# Fitting a helical minibinder to a YCII-related domain

The target was a YCII-related domain-containing protein from the Sinorhizobium/Ensifer group: MNYLCQIWFETSAIEELSEEQQQKLTSDCRAYDDGLAEGGHLILAQALRAPATAKTVRTRDGKISVTDGPLAEIKEFLGGIILFRAESMDEALHIASRSPLARFAASFASGLQSLPARTRAAL

The starting binder had 69 residues: SEEDEEAEELREVLIEEAKEFAEENPGEEKSMVARILAEGLIQLFKRQNDTPEASLGQLEQVLDALAES

Backbone model:
């Protein structure tokens, strides 16, 4: 069964990391992802940039606008996703809890879910 | 209220972007992930009362990553 883990950060938790701590976190995440891939669990792992570096595109009444950067007062943001295979929710929780990013999650339980089995009804 | 209207406008924008992604990137799993993340961003927006621009920017990052995977 496939599982999606969304990793939502509190901005302050990430800002407290030194450059050395950030480098170690990046290295630990790569090792974690490699381990999942080697075990046949990994489908996709993606770290996301903080919203301050993103451009914003908006369509209103058929008009498109582009602005630089998000607003400065974001309290939580999506820091990453992991899509992976596991045999049960218990295994999925074990896998997700070992992510180096788990300690930064604002709400870890809301970030892990099974992807629904396809219904045979229309999709 | 203005906040409720803004949340509904954001929902429309994020859902439409996820639909466009699904049309451009065949794959049930990618489109399912896109819809789940769009909904999560809408719920975060409602909880934090942030700006729609932040939510849209994060969705676009995820969609770019999914397209490249």
């Amino acid at each position: 069964m496939n599982y999606l883990c969304q990793i939502w950060f509190e901005t302050s938790a990430i800002e407290e990391l030194s450059e050395e701590q950030q480098q170690k976190l990046t290295s630990d995440c790569r090792a974690y992802d490699d381990g999942l891939a080697e075990g046949g669990h990994l489908i996709l792992a993606q770290a996301l940039r903080a919203p301050a570096t993103a451009k914003t595109v908006r369509t209103r009444d058929g008009k498109i606008s582009v602005t630089d950067g998000p607003l400065a007062e974001i309290k939580e943001f999506l820091g990453g996703i992991i899509l992976f295979r596991a045999e049960s929710m218990d295994e999925a929780l074990h896998i997700a809890s070992r992510s180096p990013l788990a300690r930064f999650a604002a709400s870890f339980a809301s970030g892990l879910q099974s992807l629904p089995a396809r219904t045979r009804a229309a999709l | 209220s203005e906040e409720d209207e803004e949340a509904e406008e954001l929902r429309e924008v994020l859902i439409e972007e996820a639909k466009e992604f699904a049309e451009e990137n065949p794959g049930e799993e990618k489109s399912m992930v896109a819809r789940i993340l769009a909904e999560g961003l809408i719920q975060l927006f409602k909880r934090q009362n942030d700006t729609p621009e932040a939510s849209l920017g994060q969705l676009e990052q995820v969609l770019d990553a999914l397209a490249e995977s």

The site lay mostly on the target's strands. Binder helix 2 ran from target Asn2 and Leu115, across Leu4, Gln6 and Trp8, to Glu76, while helix 3 lay against target Leu44, Gln46, Leu48, Arg49 and Leu78. All structures and binding effects here were computed, and none was tested by experiment.

Each variant was built on, and compared with, the best design so far, called the template. Residues belong to the binder unless marked as the target's.

## Helix 2 and the loop after it

The change p.Leu44Phe replaced a leucine that rested against target Trp8 and Glu76. Predicted affinity decreased, and the starting design remained the template. The model could not place the variant reliably, perhaps because a rigid ring fitted poorly beside the target's tryptophan.

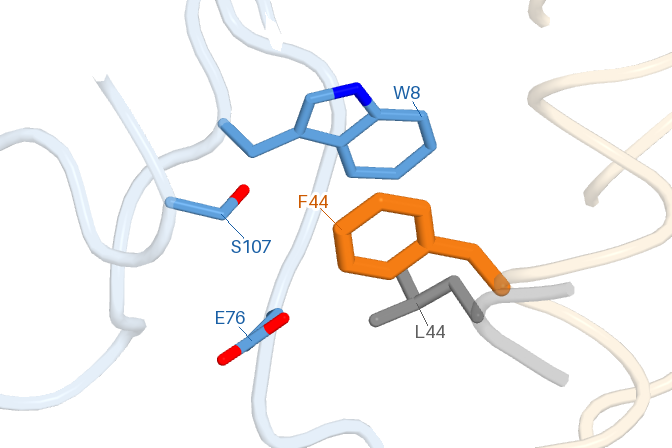
The p.Leu44Phe change near target Trp8 and Glu76, with the old side chain gray, the new one orange and target residues blue. These views use one predicted model apiece and draw its polar contacts as dashes; a bond that most other predictions lack is treated as absent in the text.

In p.Glu28Ile + p.Leu37Phe, the glutamate had no lasting contact, whereas the leucine lay on target Gln6 and Ile81. This variant underperformed in silico and was dropped. Its binding position was uncertain. Crowding by Phe37 was plausible, but could not be separated from the effect of Ile28.

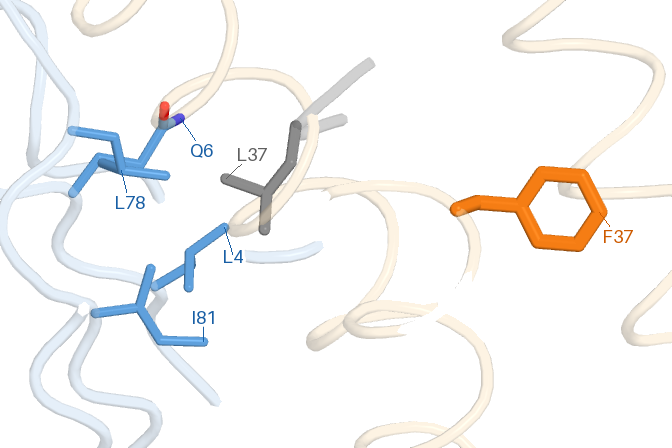
The p.Leu37Phe change, overlaid on the template's pose, near target Gln6, Leu78 and Ile81.

The change p.Asn49Lys altered a loop residue with no steady hold on the target. The result was a better predicted binder and became the template. Lys49 made no steady contact either, although neighboring Gln48 now reached target Ile74. The loop may have settled differently, but the contacts offered no firm explanation.

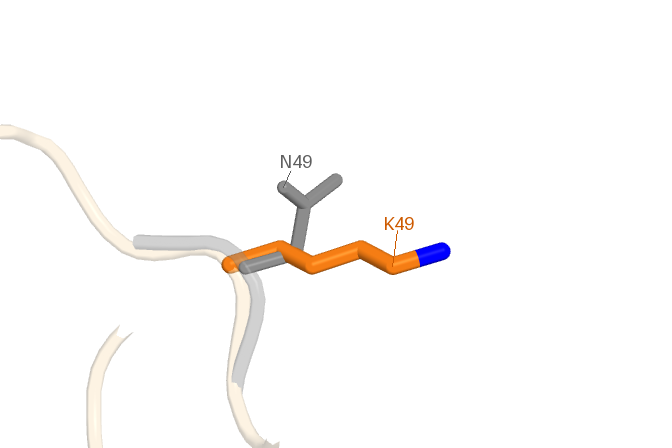
The p.Asn49Lys change, with the old binder overlaid on the new pose and no target residue close enough to draw.

## The start of helix 2 and other contact points

Next came p.Glu29Asp + p.Leu41Ile + p.Gln61Arg. Glu29 had hydrogen-bonded to target Asn2 and touched Leu115, and Leu41 had met target Trp8. In helix 3, Gln61 had lain on target Leu48 and bonded to the Arg49 backbone. Together the changes were expected to hurt, so the template stood.

The binder shifted on the target. Asp29 touched target Leu83 instead of its former partners, Ile41 only grazed target Trp8, and Ile36 left target Gln113. Arg61 kept the backbone bond and added another to target Leu78, so the helix 3 gains apparently failed to offset the losses along helix 2.

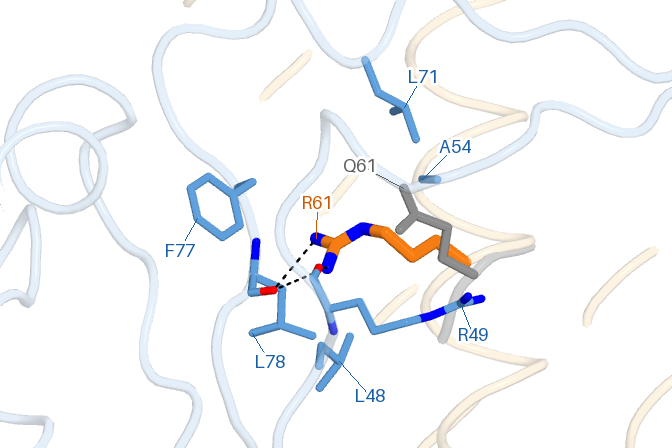
The p.Gln61Arg change near target Leu48, Arg49, Leu71 and Leu78, with the old binder overlaid on the new pose.

The variant p.Glu29Val + p.Ala65Asn replaced the same glutamate, along with an alanine set against target Gln46. By the model it was far less likely to bind, and it was discarded. No dependable arrangement emerged. Valine might have been too short to reach the target, or asparagine too large for alanine's place, and both favor helices less than the residues they replaced.

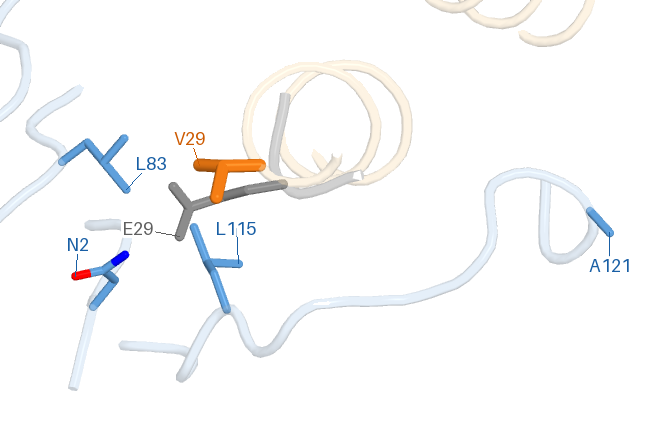
The p.Glu29Val change near target Asn2, Leu83 and Leu115.

In p.Met32Tyr + p.Val33Leu + p.Gly40Tyr, the original residues had contacted target Leu115, Pro116 and Thr119 (Met32), Leu4 (Val33) and, faintly, Trp8 (Gly40). Predicted affinity fell sharply, leaving the template in place. The model found no convincing complex. Added bulk on one helical face may have held the binder off the strands, though no single change could be blamed.

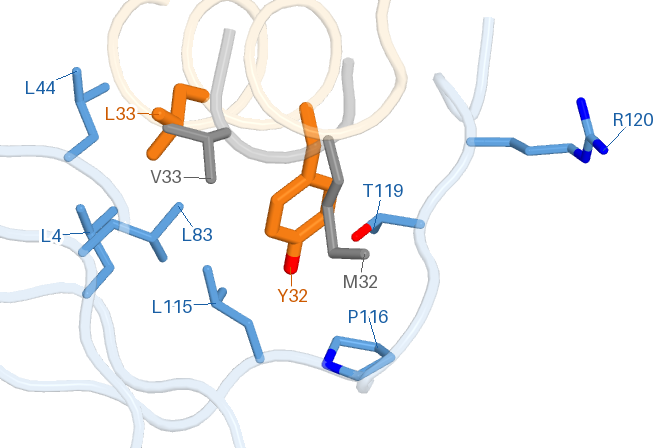
The p.Met32Tyr and p.Val33Leu changes near target Leu4, Leu83, Leu115 and Pro116.

On its own, p.Glu29Leu removed the glutamate that bonded to target Asn2 and leaned on Leu115. It outperformed the template in silico and replaced it. Leu29 lost the hydrogen bond but nestled against target Asn2, Leu83 and Leu115, while Glu28 gained a bond to the target's Thr119 backbone. This largely hydrophobic patch probably suited leucine better than a charged group, which is costly to strip of water.

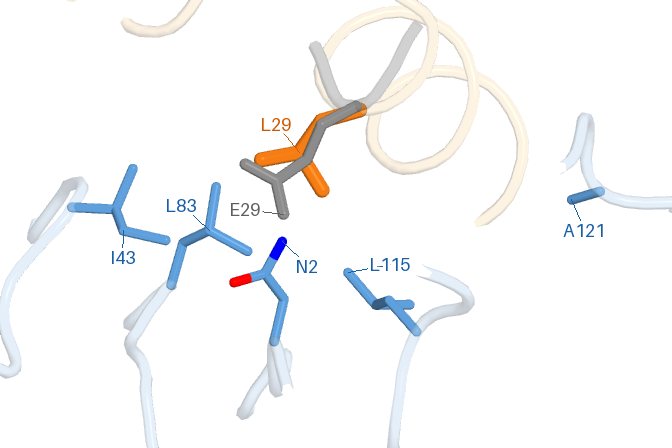
The p.Glu29Leu change near target Asn2, Ile43, Leu83 and Leu115.

The pair p.Glu28Tyr + p.Val33Leu changed that newly bonded glutamate and the valine seated on target Leu4 and Leu83. It was a much poorer predicted binder and was set aside. Its placement could not be trusted. Leu33 had now appeared in two severe losses, hinting at limited room there, although it was never tried alone.

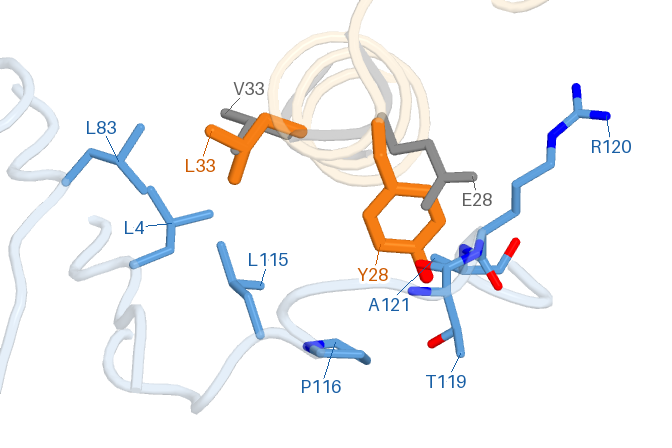
The p.Glu28Tyr and p.Val33Leu changes, overlaid on the template's pose, near target Leu4, Leu83 and Thr119.

## The rim of the interface and position 40

The variant p.Glu23Arg + p.Gly40Ser + p.Thr51Pro combined changes to a helix 1 residue without steady contacts, the glycine brushing target Trp8, and a loop threonine touching target Leu71. Predicted affinity increased, and all three were carried forward.

Ser40 formed a hydrogen bond to target Gln6. Neither Arg23 nor Pro51 held a steady contact, and Gln48 lost its grip on target Lys75. Serine's small hydroxyl was an appealing explanation, but proline might also have stiffened the loop, and the credit could not be divided.

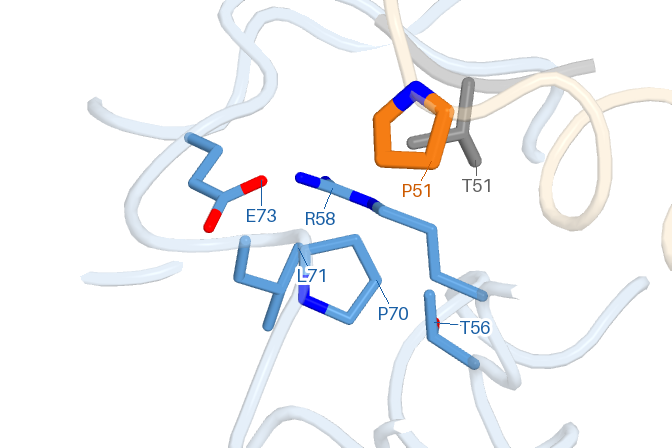
The p.Thr51Pro change near target Pro70, Leu71 and Glu73.

With p.Glu28Gln, the charge was removed from a residue that bonded to both the side chain and backbone of target Thr119. Predicted affinity was essentially unchanged, and the template was kept. Gln28 merely skimmed target Arg118, suggesting that the bonds to Thr119 were worth little. Exposed hydrogen bonds often are, since water can replace them.

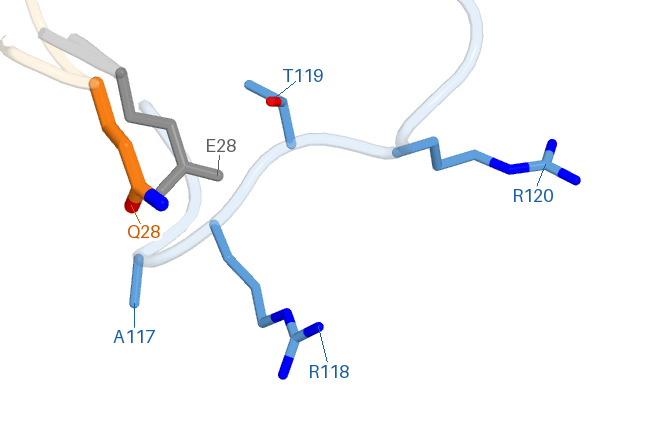
The p.Glu28Gln change near target Arg118 and Thr119.

In helix 3, p.Glu53Trp put a large ring at a position with no regular target partner. The change was expected to hurt and was not retained. Trp53 did reach target Lys55 and Thr56, while Glu28 let go of target Thr119. Since that contact had seemed dispensable, the cause remained unclear, but touching more of the target had brought no predicted benefit.

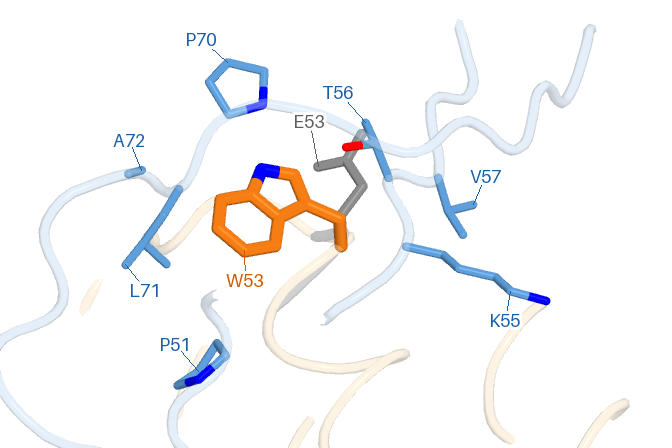
The p.Glu53Trp change near target Lys55 and Thr56, with the old binder overlaid on the new pose.

## Helix 2 along the strands and the target's tail

The change p.Leu29Thr shortened the side chain lying on target Asn2 and Leu83. This variant underperformed badly in silico, so leucine stayed. The model gave no credible docking. Like the earlier valine, threonine branches close to the backbone, and it probably lacked both leucine's reach and its nonpolar surface.

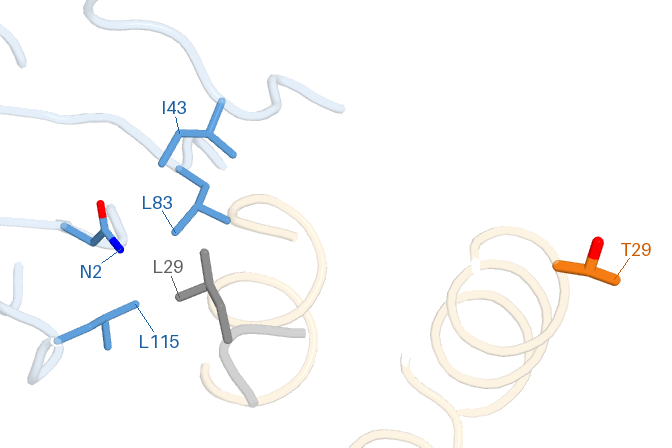
The p.Leu29Thr change, overlaid on the template's pose, near target Asn2, Leu83 and Leu115.

Two turns along, p.Leu37Tyr replaced the leucine on target Gln6 and Ile81. Predicted affinity dropped steeply, and the variant was rejected. Tyr37 met target Leu78 and Ile81 but no longer Gln6, and the whole binder moved. Together with the earlier phenylalanine variant, this suggested that an aromatic ring was too bulky here.

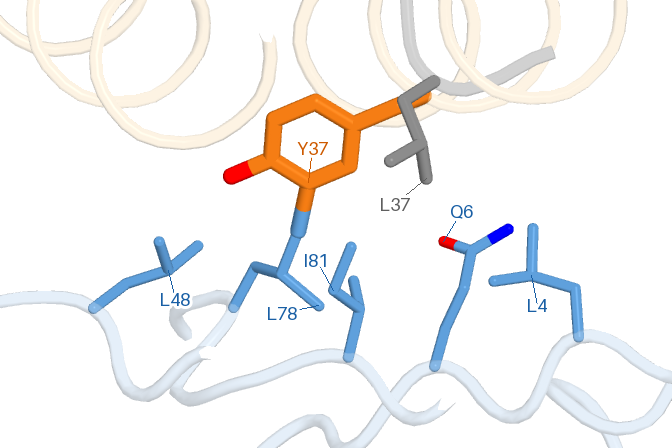
The p.Leu37Tyr change near target Gln6, Leu78 and Ile81.

The change p.Glu28Asp kept the charge but shortened the side chain bonded to target Thr119. It performed about as well as the template in silico and did not displace it. Asp28 made only glancing contact with target Arg118 and Thr119, a further sign that this position contributed little.

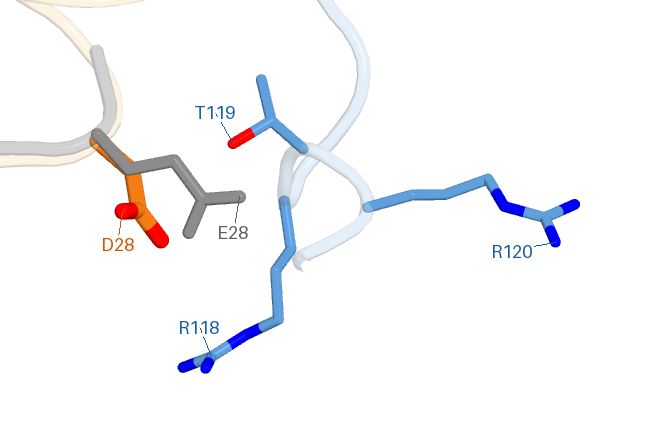
The p.Glu28Asp change near target Arg118 and Thr119.

In p.Met32Glu + p.Leu37Ile, the methionine had covered target Leu115 and Pro116, and the leucine target Gln6 and Ile81. The pair was more likely to bind, by the model, and became the template.

Glu32 preserved methionine's contacts and added a hydrogen bond to the target's Ala117 backbone. Ile37 kept target Gln6 and traded Ile81 for Leu78. Leu29 regained target Leu115, while Glu28 left target Thr119. Glutamate's carbon stem could plausibly pack while its tip bonded, and isoleucine changed shape without adding bulk, but either might have driven the gain.

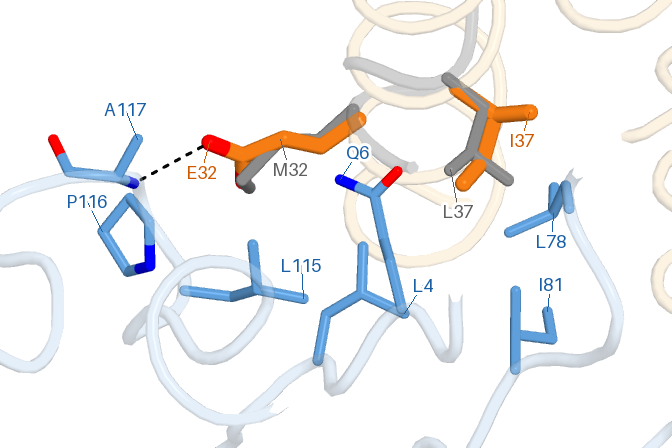
The p.Met32Glu and p.Leu37Ile changes near target Gln6, Leu78, Leu115, Pro116 and Ala117.

## Helix 3 and the target's backbone

The variant p.Ser40Asn + p.Gln61Tyr altered two hydrogen-bonding residues, the serine paired with target Gln6 and the glutamine paired with the target's Arg49 backbone. It was a far poorer predicted binder and was abandoned.

Asn40 still bonded to target Gln6. Tyr61 lay on target Leu48 and Arg49 without the backbone bond, and Glu32 lost target Leu115 and Ala117. The missing bonds may have been costly, though the larger Asn40 could also have nudged helix 2.

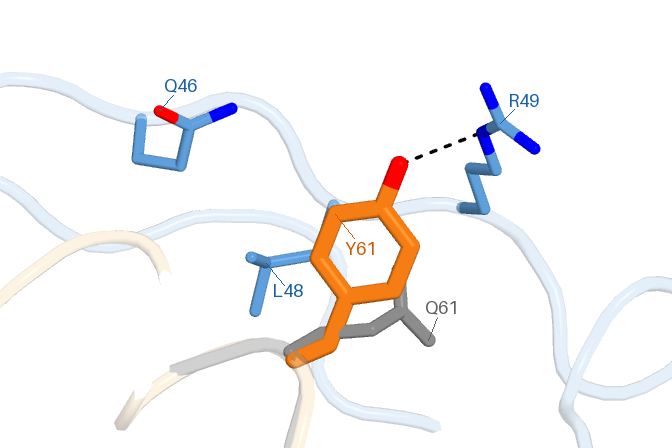
The p.Gln61Tyr change near target Gln46, Leu48 and Arg49, with the old binder overlaid on the new pose.

In p.Glu17Leu + p.Gln58Asn, the helix 1 glutamate had no stable target contact, while Gln58 touched target Pro51 and bonded to the backbones of target Arg49 and Leu78. Predicted affinity decreased, and the template held. Leu17 found no steady partner, Asn58 only brushed target Leu48, Arg49 and Leu78, and Glu32 lost its bond to target Ala117. One carbon shorter, asparagine probably could not bridge the two backbone segments, although an effect of Leu17 was not excluded.

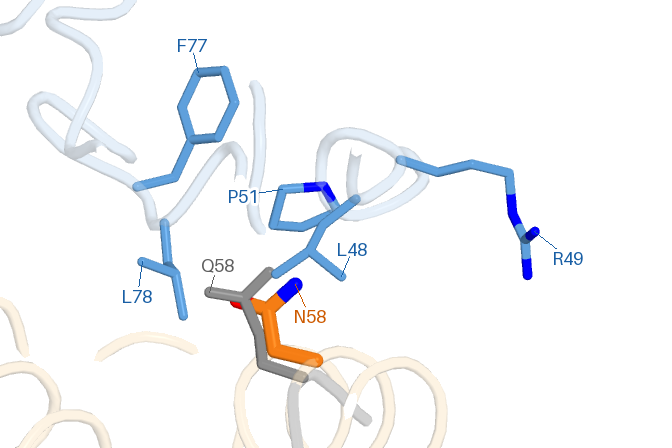
The p.Gln58Asn change near target Arg49, Pro51 and Leu78.

## The whole interface

The best design carried p.Glu23Arg + p.Glu29Leu + p.Met32Glu + p.Leu37Ile + p.Gly40Ser + p.Asn49Lys + p.Thr51Pro. It was a far better predicted binder than the starting design, with a confidently modeled interface.

Its sequence was: SEEDEEAEELREVLIEEAKEFARENPGELKSEVARIIAESLIQLFKRQKDPPEASLGQLEQVLDALAES

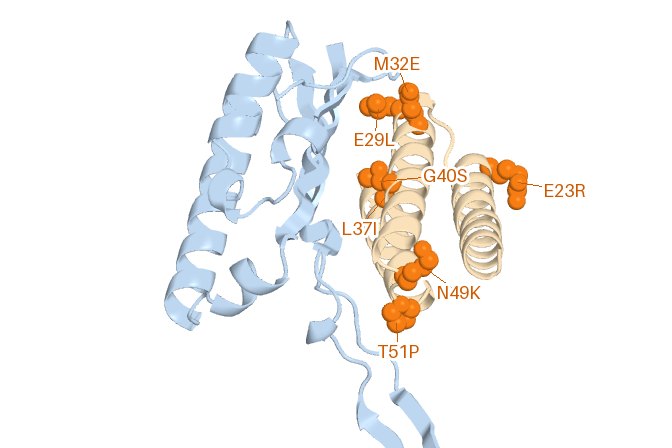
The final complex, with the target pale blue, the binder pale orange and side chains that differ from the start as orange spheres.

For this target, the predictions favored a row of aliphatic side chains on helix 2. Leu29, on target Asn2, Leu83 and Leu115, had the clearest support. Val33 and Ile36 covered target Leu4, Ile37 met target Gln6 and Leu78, and Leu44 lay on target Trp8. On helix 3, Val62, Ala65 and Leu66 covered target Leu48, Gln46 and Leu44.

Polar residues were favored where they could reach a specific partner, though the evidence came from combined changes. Glu32 bonded to the target's Ala117 backbone, Ser40 to target Gln6, and the long amides of Gln58 and Gln61 to the target's backbone at Arg49 and, for Gln58, Leu78. Arg47 and Gln48 engaged target Glu76 but were never varied. Position 28 accepted glutamate, glutamine or aspartate about equally.

The predictions argued against short or charged residues at position 29, against shortening Gln58, and against added bulk on the strands. Every variant that introduced an aromatic ring was a poorer predicted binder, most directly shown at positions 37, 44 and 53.